# Designing a minibinder against dihydrofolate reductase

The surface covered by the binder spans two neighbouring stretches of dihydrofolate reductase from Pseudomonadota. One runs from a loop into a helix, the other from a helix into a loop, and together they present a mixture of hydrophobic and basic side chains.

Target sequence: MIISLVAAMAANRVIGKDNQMPWHLPADLKHFKAVTLGKPVVMGRKTFDSIGRVLPGRRNLVISRTPPIDSRGAEWVTSLAQALELLQGHDEVMIIGGGEIYRQALPLAQRLYLTDIELTTEGDAFFPDYHAVADWQLVQQSEHPADAQNPYHCYFRTWQRQG

Starting minibinder, 90 residues: LSLSMEEVAEIFRNVDLSNLTPAEREVLRRAASGEGSSPEFAQKFNATLYKAALVDDRADDLIENPSYREIIQNEEAREALKRALEALDQ

Predicted complex (target, then binder):
């Protein structure tokens, strides 16, 4: 089973500020959907609450120490380890955030699907320094130039863990 | 390349807005009333449509094509959005 992280980030690995993304990039949303569709997604409670509902076409696992009585259609687990145990048999599992869940999952990850956004902005949430944790080889890159609907240039990069 | 306002109105008639909070629905109601020309309000409106698109692919075309200004200046688009929001209250 491949454990993959999926994230979009501005300069210095900024992923959010005040529990929100400081950008609205339809091209990134389209890429996120293409990468995750048909694969199980694992996220923290804050990420799930910010989405508001299960992501369609994908098995949704939400990590919380205090699972709610009303599941809202998601599968609730108390840890990343429990999530991964339940997902045995899947070829690839997609970790979609937030920052604490990325931090826990990164040591286990074999693949990263990162959107690098040409934007310098202030943030209070960050993607982990993945180059400090392991050696990563860039195995695929595509891009979406800035346009009327996408104010910042995006690079869509797939990284593979070496060793 | 761009959607007509008739196409925008049709998307609003069918889009699932149930993942939006009451505060986010209020942003859309203010837009449906023709309110808001500030860049800050336009940003909130776009963020709200983006959130809807997370759970409903029918909204993908809304965030890729028409500008906020075009939507708030078109009576059919505003009326369709207003009706979609009213349906959530039932």
């Amino acid at each position: 089973m491949i454990i993959s992280l999926v994230a979009a980030m501005a300069a210095n690995r900024v992923i959010g500020k005040d529990n929100q993304m400081p950008w609205h990039l339809p091209a990134d949303l389209k890429h996120f959907k293409a990468v995750t569709l048909g694969k199980p997604v694992v996220m923290g409670r804050k990420t799930f609450d910010s989405i508001g509902r299960v992501l369609p076409g994908r098995r949704n696992l939400v990590i919380s120490r205090t699972p709610p009585i009303d599941s809202r259609g998601a599968e609730w687990v108390t840890s990343l380890a429990q999530a991964l145990e339940l997902l045995q048999g899947h070829d690839e599992v997609m970790i979609i955030g937030g920052g604490e869940i990325y931090r826990q999952a990164l040591p286990l990850a074999q693949r990263l699907y990162l959107t690098d956004i040409e934007l310098t902005t202030e943030g209070d949430a960050f993607f982990p320094d993945y180059h400090a944790v392991a050696d990563w080889q860039l195995v695929q890159q595509s891009e979406h130039p800035a346009d009327a609907q996408n104010p910042y240039h995006c690079y869509f990069r797939t990284w593979q863990r070496q060793g | 390349l761009s959607l007509s306002m008739e196409e925008v109105a049709e998307i609003f008639r069918n889009v699932d807005l149930s993942n939006l909070t009451p505060a986010e629905r209020e942003v859309l109601r203010r837009a449906a009333s023709g309110e808001g020309s500030s860049p800050e309000f336009a940003q909130k409106f776009n963020a709200t449509l983006y959130k809807a698109a997370l759970v409903d692919d029918r909204a993908d075309d809304l965030i890729e094509n028409p500008s906020y200004r075009e939507i708030i200046q078109n009576e059919e688009a505003r009326e369709a959005l207003k009706r979609a929001l009213e349906a959530l209250d039932q």

All structures and binding effects described here are computed from modelled interfaces, and none is measured. Every change is made in the binder, and each design is built on and compared with the current lead, initially the starting sequence.

## The target's Ile51–Arg53 stretch and Lys33

The first design carries p.Asn19Gln. Binder Asn19 sits in a loop, where it hydrogen bonds to the backbone of target Ile51 and rests against Gly52. For this change, the model expects binding to fall sharply. No reliable bound arrangement emerges. Glutamine keeps the amide but adds a methylene, which may carry it beyond its backbone partner.

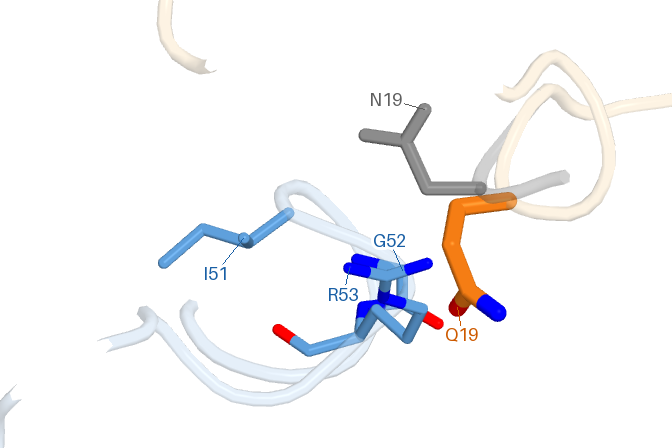
The p.Asn19Gln change overlaid on the earlier pose near target Ile51, Gly52 and Arg53, with the old side chain gray, the new one orange and target residues blue. Each close-up shows one of several predicted models, with close polar atoms joined by dashes; some don't hold up in repeat predictions, and the text doesn't count them.

The next design combines p.Asp56Lys and p.Asp57Met. Binder loop residue Asp56 only grazes target Lys33, whereas Asp57, in helix 4, forms a salt bridge with it. With both changes in place, the target is predicted to be engaged far worse than by the current lead. The model cannot place the binder with confidence. Removing two acids and adding a base near a lysine is plausibly unfavorable, although the two effects cannot be separated.

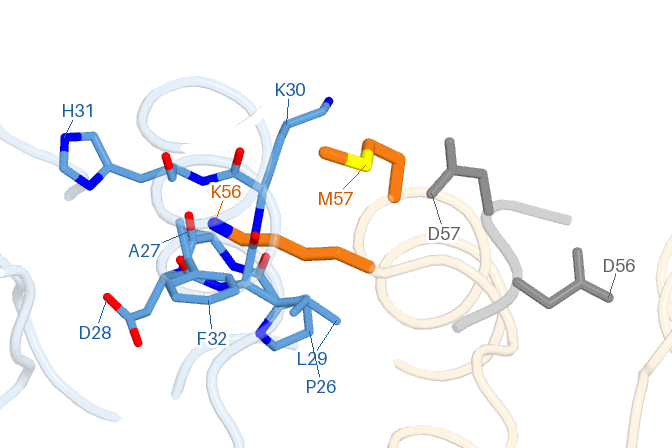
The p.Asp57Met and p.Asp56Lys changes overlaid on the earlier pose beside target Pro26 to Phe32.

Another design pairs p.Asp16Pro with p.Leu54Tyr. Binder Asp16, in a loop, makes a salt bridge with target Arg53, and Leu54, in helix 3, lies against target Leu29 and Ile51. The predicted binding outlook is strongly negative, and the docking is uncertain. Proline removes the charge and constrains the loop, while tyrosine brings bulk and a hydroxyl to a hydrophobic contact. Either could be responsible.

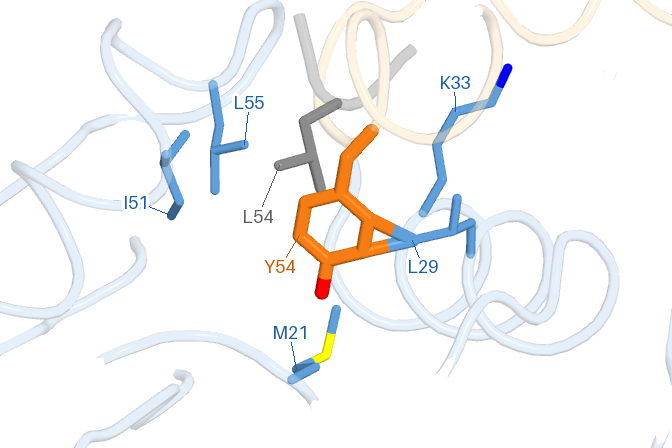
The p.Leu54Tyr change with target Met21, Leu29, Lys33, Ile51 and Leu55.

The changes p.Asp16Tyr and p.Gln43Met replace the same partner of target Arg53 and a helix 3 residue with no consistent target contact. For this variant, predicted affinity declines steeply. Again there is no dependable model of the complex. Loss of the salt bridge is the more obvious explanation, but an effect of Met43 is not excluded.

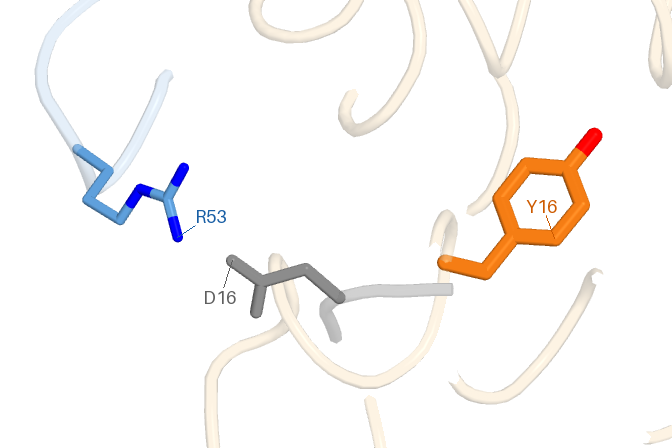
The p.Asp16Tyr change overlaid on the earlier pose beside target Arg53.

## The target's Pro26–Lys30 face and its flanks

In binder helix 4, p.Ile63Met alters a residue lying against target Pro26, and p.Glu64Asp shortens the acid paired with target Lys30. For this pair, the model expects binding to fall. Both contacts survive, so they do not explain the decline. A more flexible methionine or a shorter acid might make the same interactions less favorably.

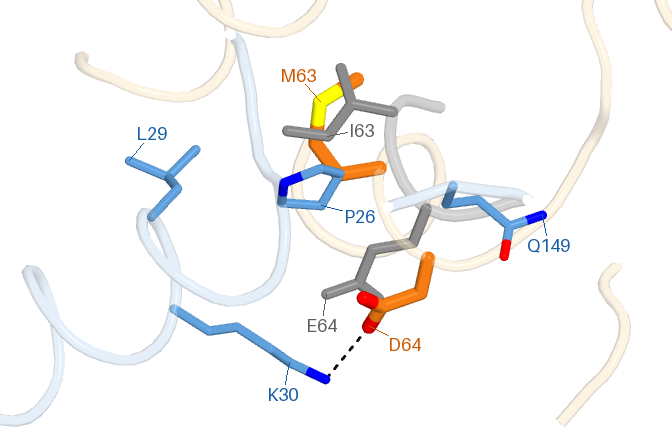
The p.Ile63Met and p.Glu64Asp changes with target Pro26, Leu29, Lys30 and Gln149.

The following design lengthens two loop acids through p.Asp16Glu and p.Asp56Glu. Binder Asp16 pairs with target Arg53, and Asp56 brushes Lys33. With these changes in place, predicted engagement is far worse than for the current lead, and no binding mode is well defined. Because charge is conserved, the result suggests that side-chain length or loop geometry matters at one or both sites.

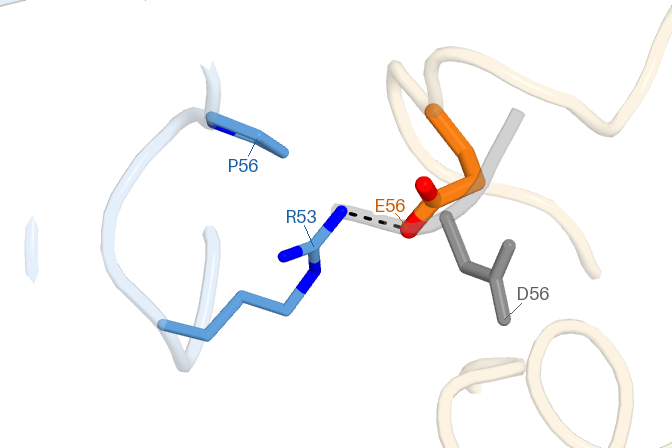
The p.Asp56Glu change with target Arg53 and Pro56.

Two leucines enter helix 4 with p.Asp60Leu and p.Ile63Leu. Binder Asp60 forms a salt bridge with target Lys33, and Ile63 contacts Pro26. Here the computed binding outlook is positive, and the design becomes the current lead. Leu60 lies against target Pro26 and Lys30, Leu63 keeps the Pro26 contact, and binder Glu64 now reaches that ring too. Hydrophobic cover for the proline and the lysine's aliphatic stem may outweigh the lost salt bridge, especially as binder Asp57 still pairs with Lys33. Neither leucine can be credited alone.

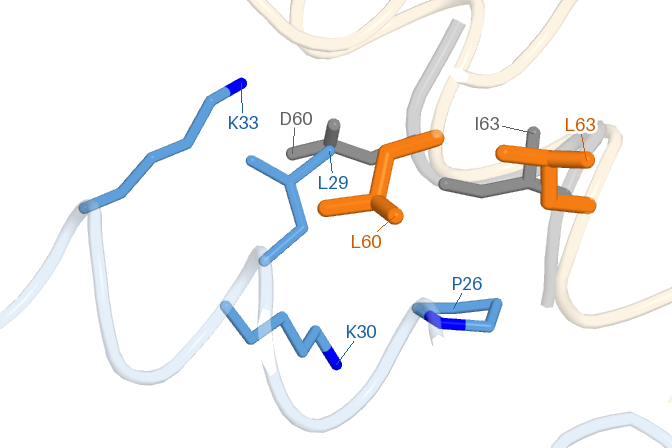
The p.Asp60Leu and p.Ile63Leu changes with target Pro26, Leu29, Lys30 and Lys33.

On this background, p.Ala47Glu replaces a helix 3 residue touching target His24, and p.Leu63Ile restores the original residue against Pro26. For this variant, predicted affinity declines greatly. Both positions keep their partners. Binder Leu60 gains target Leu29 and binder Asn65 makes a backbone hydrogen bond to target Gln149, but binder Tyr50 loses target Met21. A partly buried charge at 47 or a β-branched residue at 63 may fit poorly, though the contacts do not settle the matter.

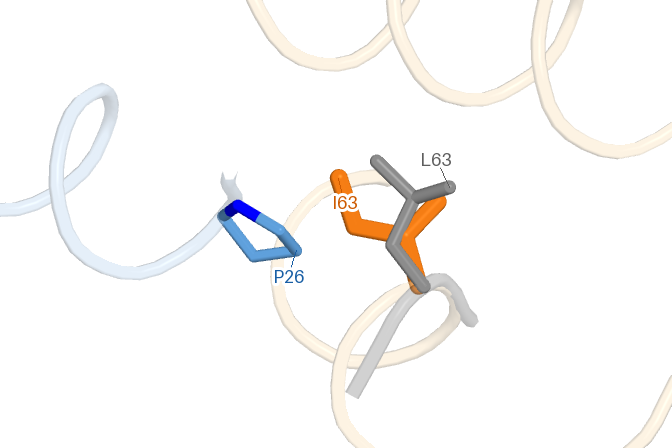
The p.Leu63Ile change beside target Pro26.

The next changes are p.Lys51Arg and p.Glu64Asp. In the current lead, Lys51 of helix 3 only skims target Asp49, Ser50 and Ile51, while Glu64 touches target Pro26 and pairs with Lys30. The model expects binding to fall substantially. Arg51 hydrogen bonds to the backbone of target Ser50 and Ile51, and binder Leu60 gains target Leu29. Asp64 keeps the salt bridge but misses Pro26. Both designs containing Asp64 are predicted to bind less well, which suggests that glutamate's reach is useful, although each includes a second change.

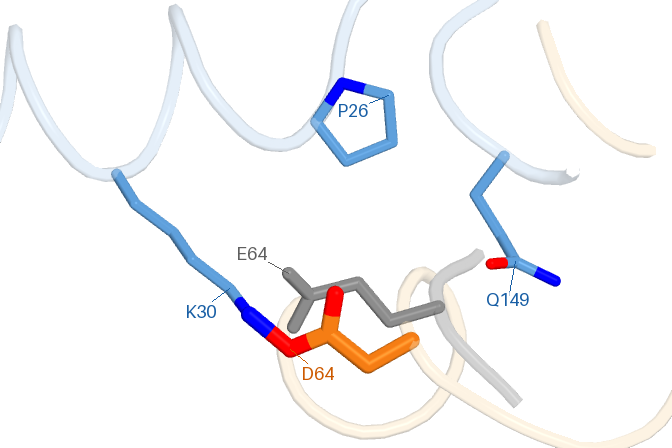
The p.Glu64Asp change with target Pro26, Lys30 and Gln149.

A further design combines p.Val55Lys and p.Glu64Leu. Binder Val55, in helix 3, lightly touches target Ile51, Arg53, Val54 and Pro56, and Glu64 contacts Pro26 and Lys30. With this pair in place, the target is predicted to be engaged far worse than by the current lead. The complex is not confidently modelled. Lysine could be repelled by target Arg53, and leucine cannot form the salt bridge to Lys30.

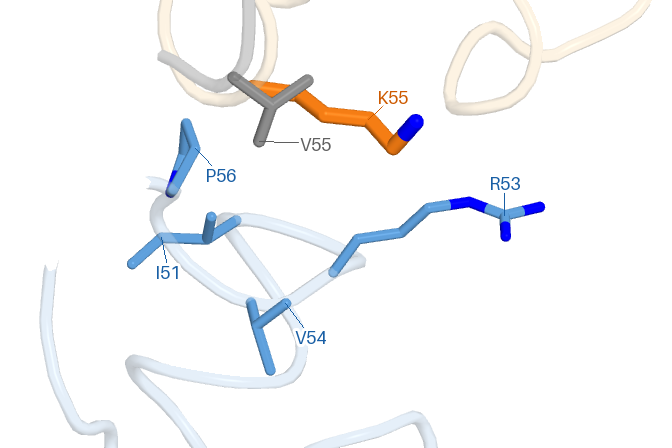
The p.Val55Lys change with target Ile51, Arg53, Val54 and Pro56.

## The target's His24 and Gln149

In helix 3, p.Ala47Leu and p.Tyr50Asp alter two neighbours of target His24. Binder Ala47 touches the histidine, and Tyr50 spreads across target Met21, His24, Leu25 and Leu29. The predicted binding outlook is positive, and this design takes over as the current lead, retaining Leu60 and Leu63. Asp50 hydrogen bonds to target His24 and contacts both it and Leu29, while binder Leu47 and Asn46 also rest on the histidine. Binder Leu54 shifts from target Leu29 to Phe32, Leu60 trades Pro26 for Leu29, and Glu64 leaves Pro26. A specific polar bond surrounded by close packing may suit the imidazole, but this design does not separate the two changes.

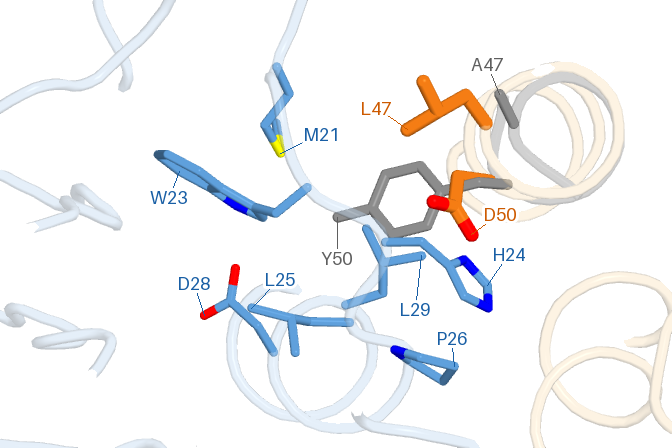
The p.Tyr50Asp and p.Ala47Leu changes with target Met21, Trp23, His24, Leu25, Pro26, Asp28 and Leu29.

The single change p.Pro66Val affects a binder loop residue with no persistent target contact. For this variant, predicted affinity improves, and Val66 is carried forward in the current lead. The valine makes only glancing contact with target Gln149, and binder Lys51 loses a hydrogen bond to the backbone of target Ser50. These contacts do not account for the gain. Releasing proline's backbone constraint might let the adjacent helix settle differently.

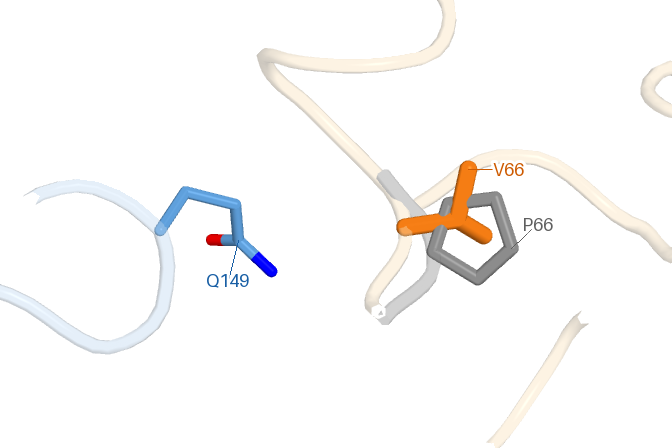
The p.Pro66Val change beside target Gln149.

## Binder helices 3 and 4 across the interface

The change p.Leu60Trp enlarges a helix 4 residue that, in the current lead, fits against target Pro26, Leu29 and Lys30. For this change, the model expects binding to fall sharply, and it finds no convincing placement of the binder. The indole is probably too large for a space that accommodates leucine.

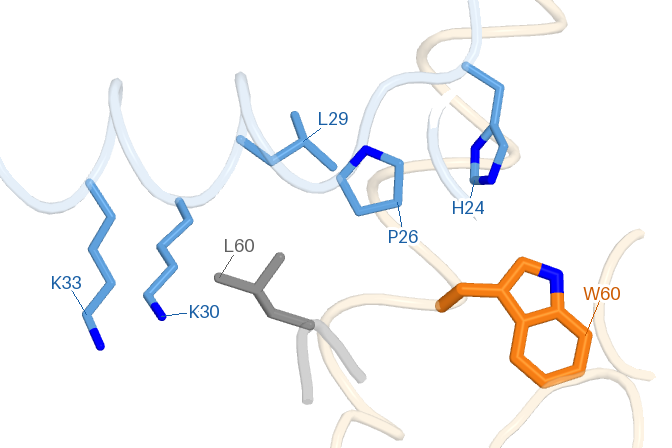
The p.Leu60Trp change overlaid on the earlier pose near target His24, Pro26, Leu29, Lys30 and Lys33.

Next come p.Lys51Asp and p.Glu64Ser. Binder Lys51 now lies along target Ile51, and Glu64 maintains its salt bridge with target Lys30. With both changes in place, predicted engagement is far worse than for the current lead, and the bound orientation is unresolved. Aspartate lacks lysine's long aliphatic stem and brings negative charge near target Asp49, while serine gives up the ion pair. Either loss could matter.

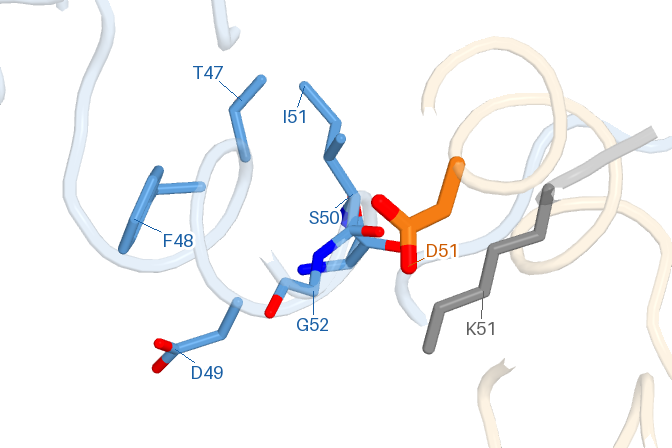
The p.Lys51Asp change overlaid on the earlier pose beside target Thr47 to Gly52.

The change p.Asp50Tyr restores the original helix 3 residue in place of the aspartate that hydrogen bonds to target His24 and touches Leu29. The computed binding outlook is strongly negative. Tyr50 contacts target His24, Leu25, Pro26 and Leu29 and hydrogen bonds to the Leu25 backbone, but the bond to the histidine is gone. Binder Lys51, Leu54 and Leu63 also lose target Ile51, Phe32 and His24, respectively. The ring seems to make its own contacts at the expense of its neighbours. Because only position 50 differs, the comparison supports aspartate itself in this background.

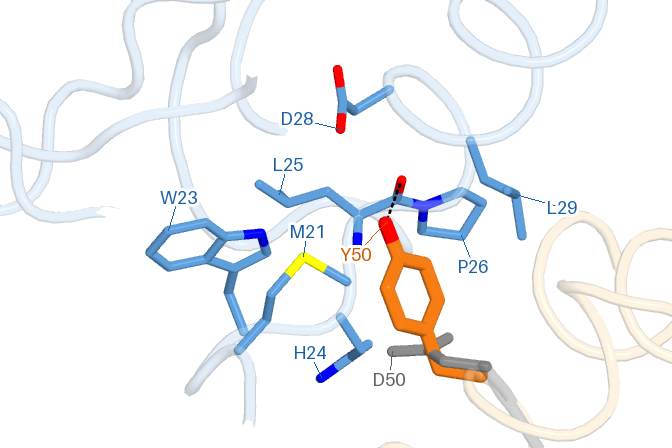
The p.Asp50Tyr change with target Met21, Trp23, His24, Leu25, Pro26, Asp28 and Leu29.

With p.Asp50Phe, the same partner of target His24 and Leu29 is replaced by a ring without a hydroxyl. For this variant, predicted affinity declines greatly. Phe50 lies against target His24, Leu25 and Leu29 without a hydrogen bond. Binder Leu54 returns from target Phe32 to Leu29, Lys51 loses target Ile51, and Asp57 no longer packs against target Lys33. The similar results for both rings point to aromatic bulk or loss of the carboxylate, rather than tyrosine's hydroxyl.

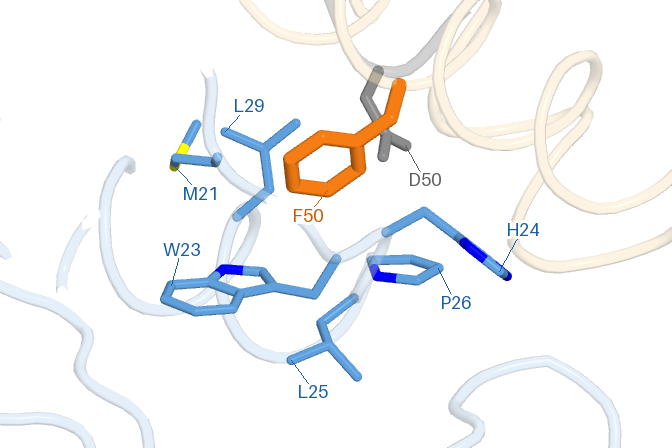
The p.Asp50Phe change with target Met21, Trp23, His24, Leu25, Pro26 and Leu29.

## The interface as a whole

The best design carries p.Ala47Leu, p.Tyr50Asp, p.Asp60Leu, p.Ile63Leu and p.Pro66Val. It is predicted to bind far better than the starting design, with a confidently modelled interface.

Final sequence: LSLSMEEVAEIFRNVDLSNLTPAEREVLRRAASGEGSSPEFAQKFNLTLDKAALVDDRALDLLENVSYREIIQNEEAREALKRALEALDQ

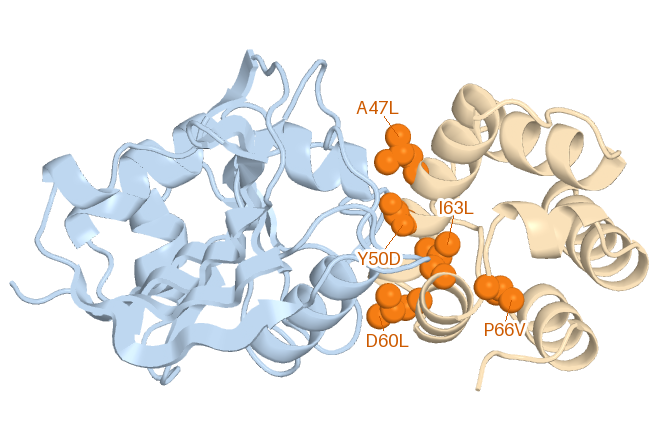
The final complex, with the target pale blue, the binder pale orange and side chains that differ from the start shown as orange spheres.

The predictions favor a binder that meets target His24 with a small, acidic hydrogen-bonding residue, Asp50, flanked by packing from Asn46 and Leu47. They also favor medium-sized aliphatic side chains on the hydrophobic surface: binder Leu60 and Leu63 around target Pro26, Leu54 against Phe32 and Ile51, and Val55 against Arg53 and Pro56. Valine is preferred to proline at binder position 66, for reasons that remain unclear.

Around these contacts, the favored design keeps three acids, with binder Asp16, Asp57 and Glu64 facing target Arg53, Lys33 and Lys30, respectively. Binder Ser18 also hydrogen bonds to Arg53, while Asn19 bonds to the backbone of target Ile51 and Lys51 lies along that residue. Support for the individual acids is tentative, since each is altered only alongside another change.

The clearest things to avoid, according to the predictions, are tyrosine or phenylalanine at binder position 50 in the final background, tryptophan at 60 and glutamine at 19. Paired changes also caution against removing or resizing the three acids and against placing lysine near the target's basic residues. In these models, side chains that fit their partner and leave room for their neighbours fare better than those that simply touch more of the target.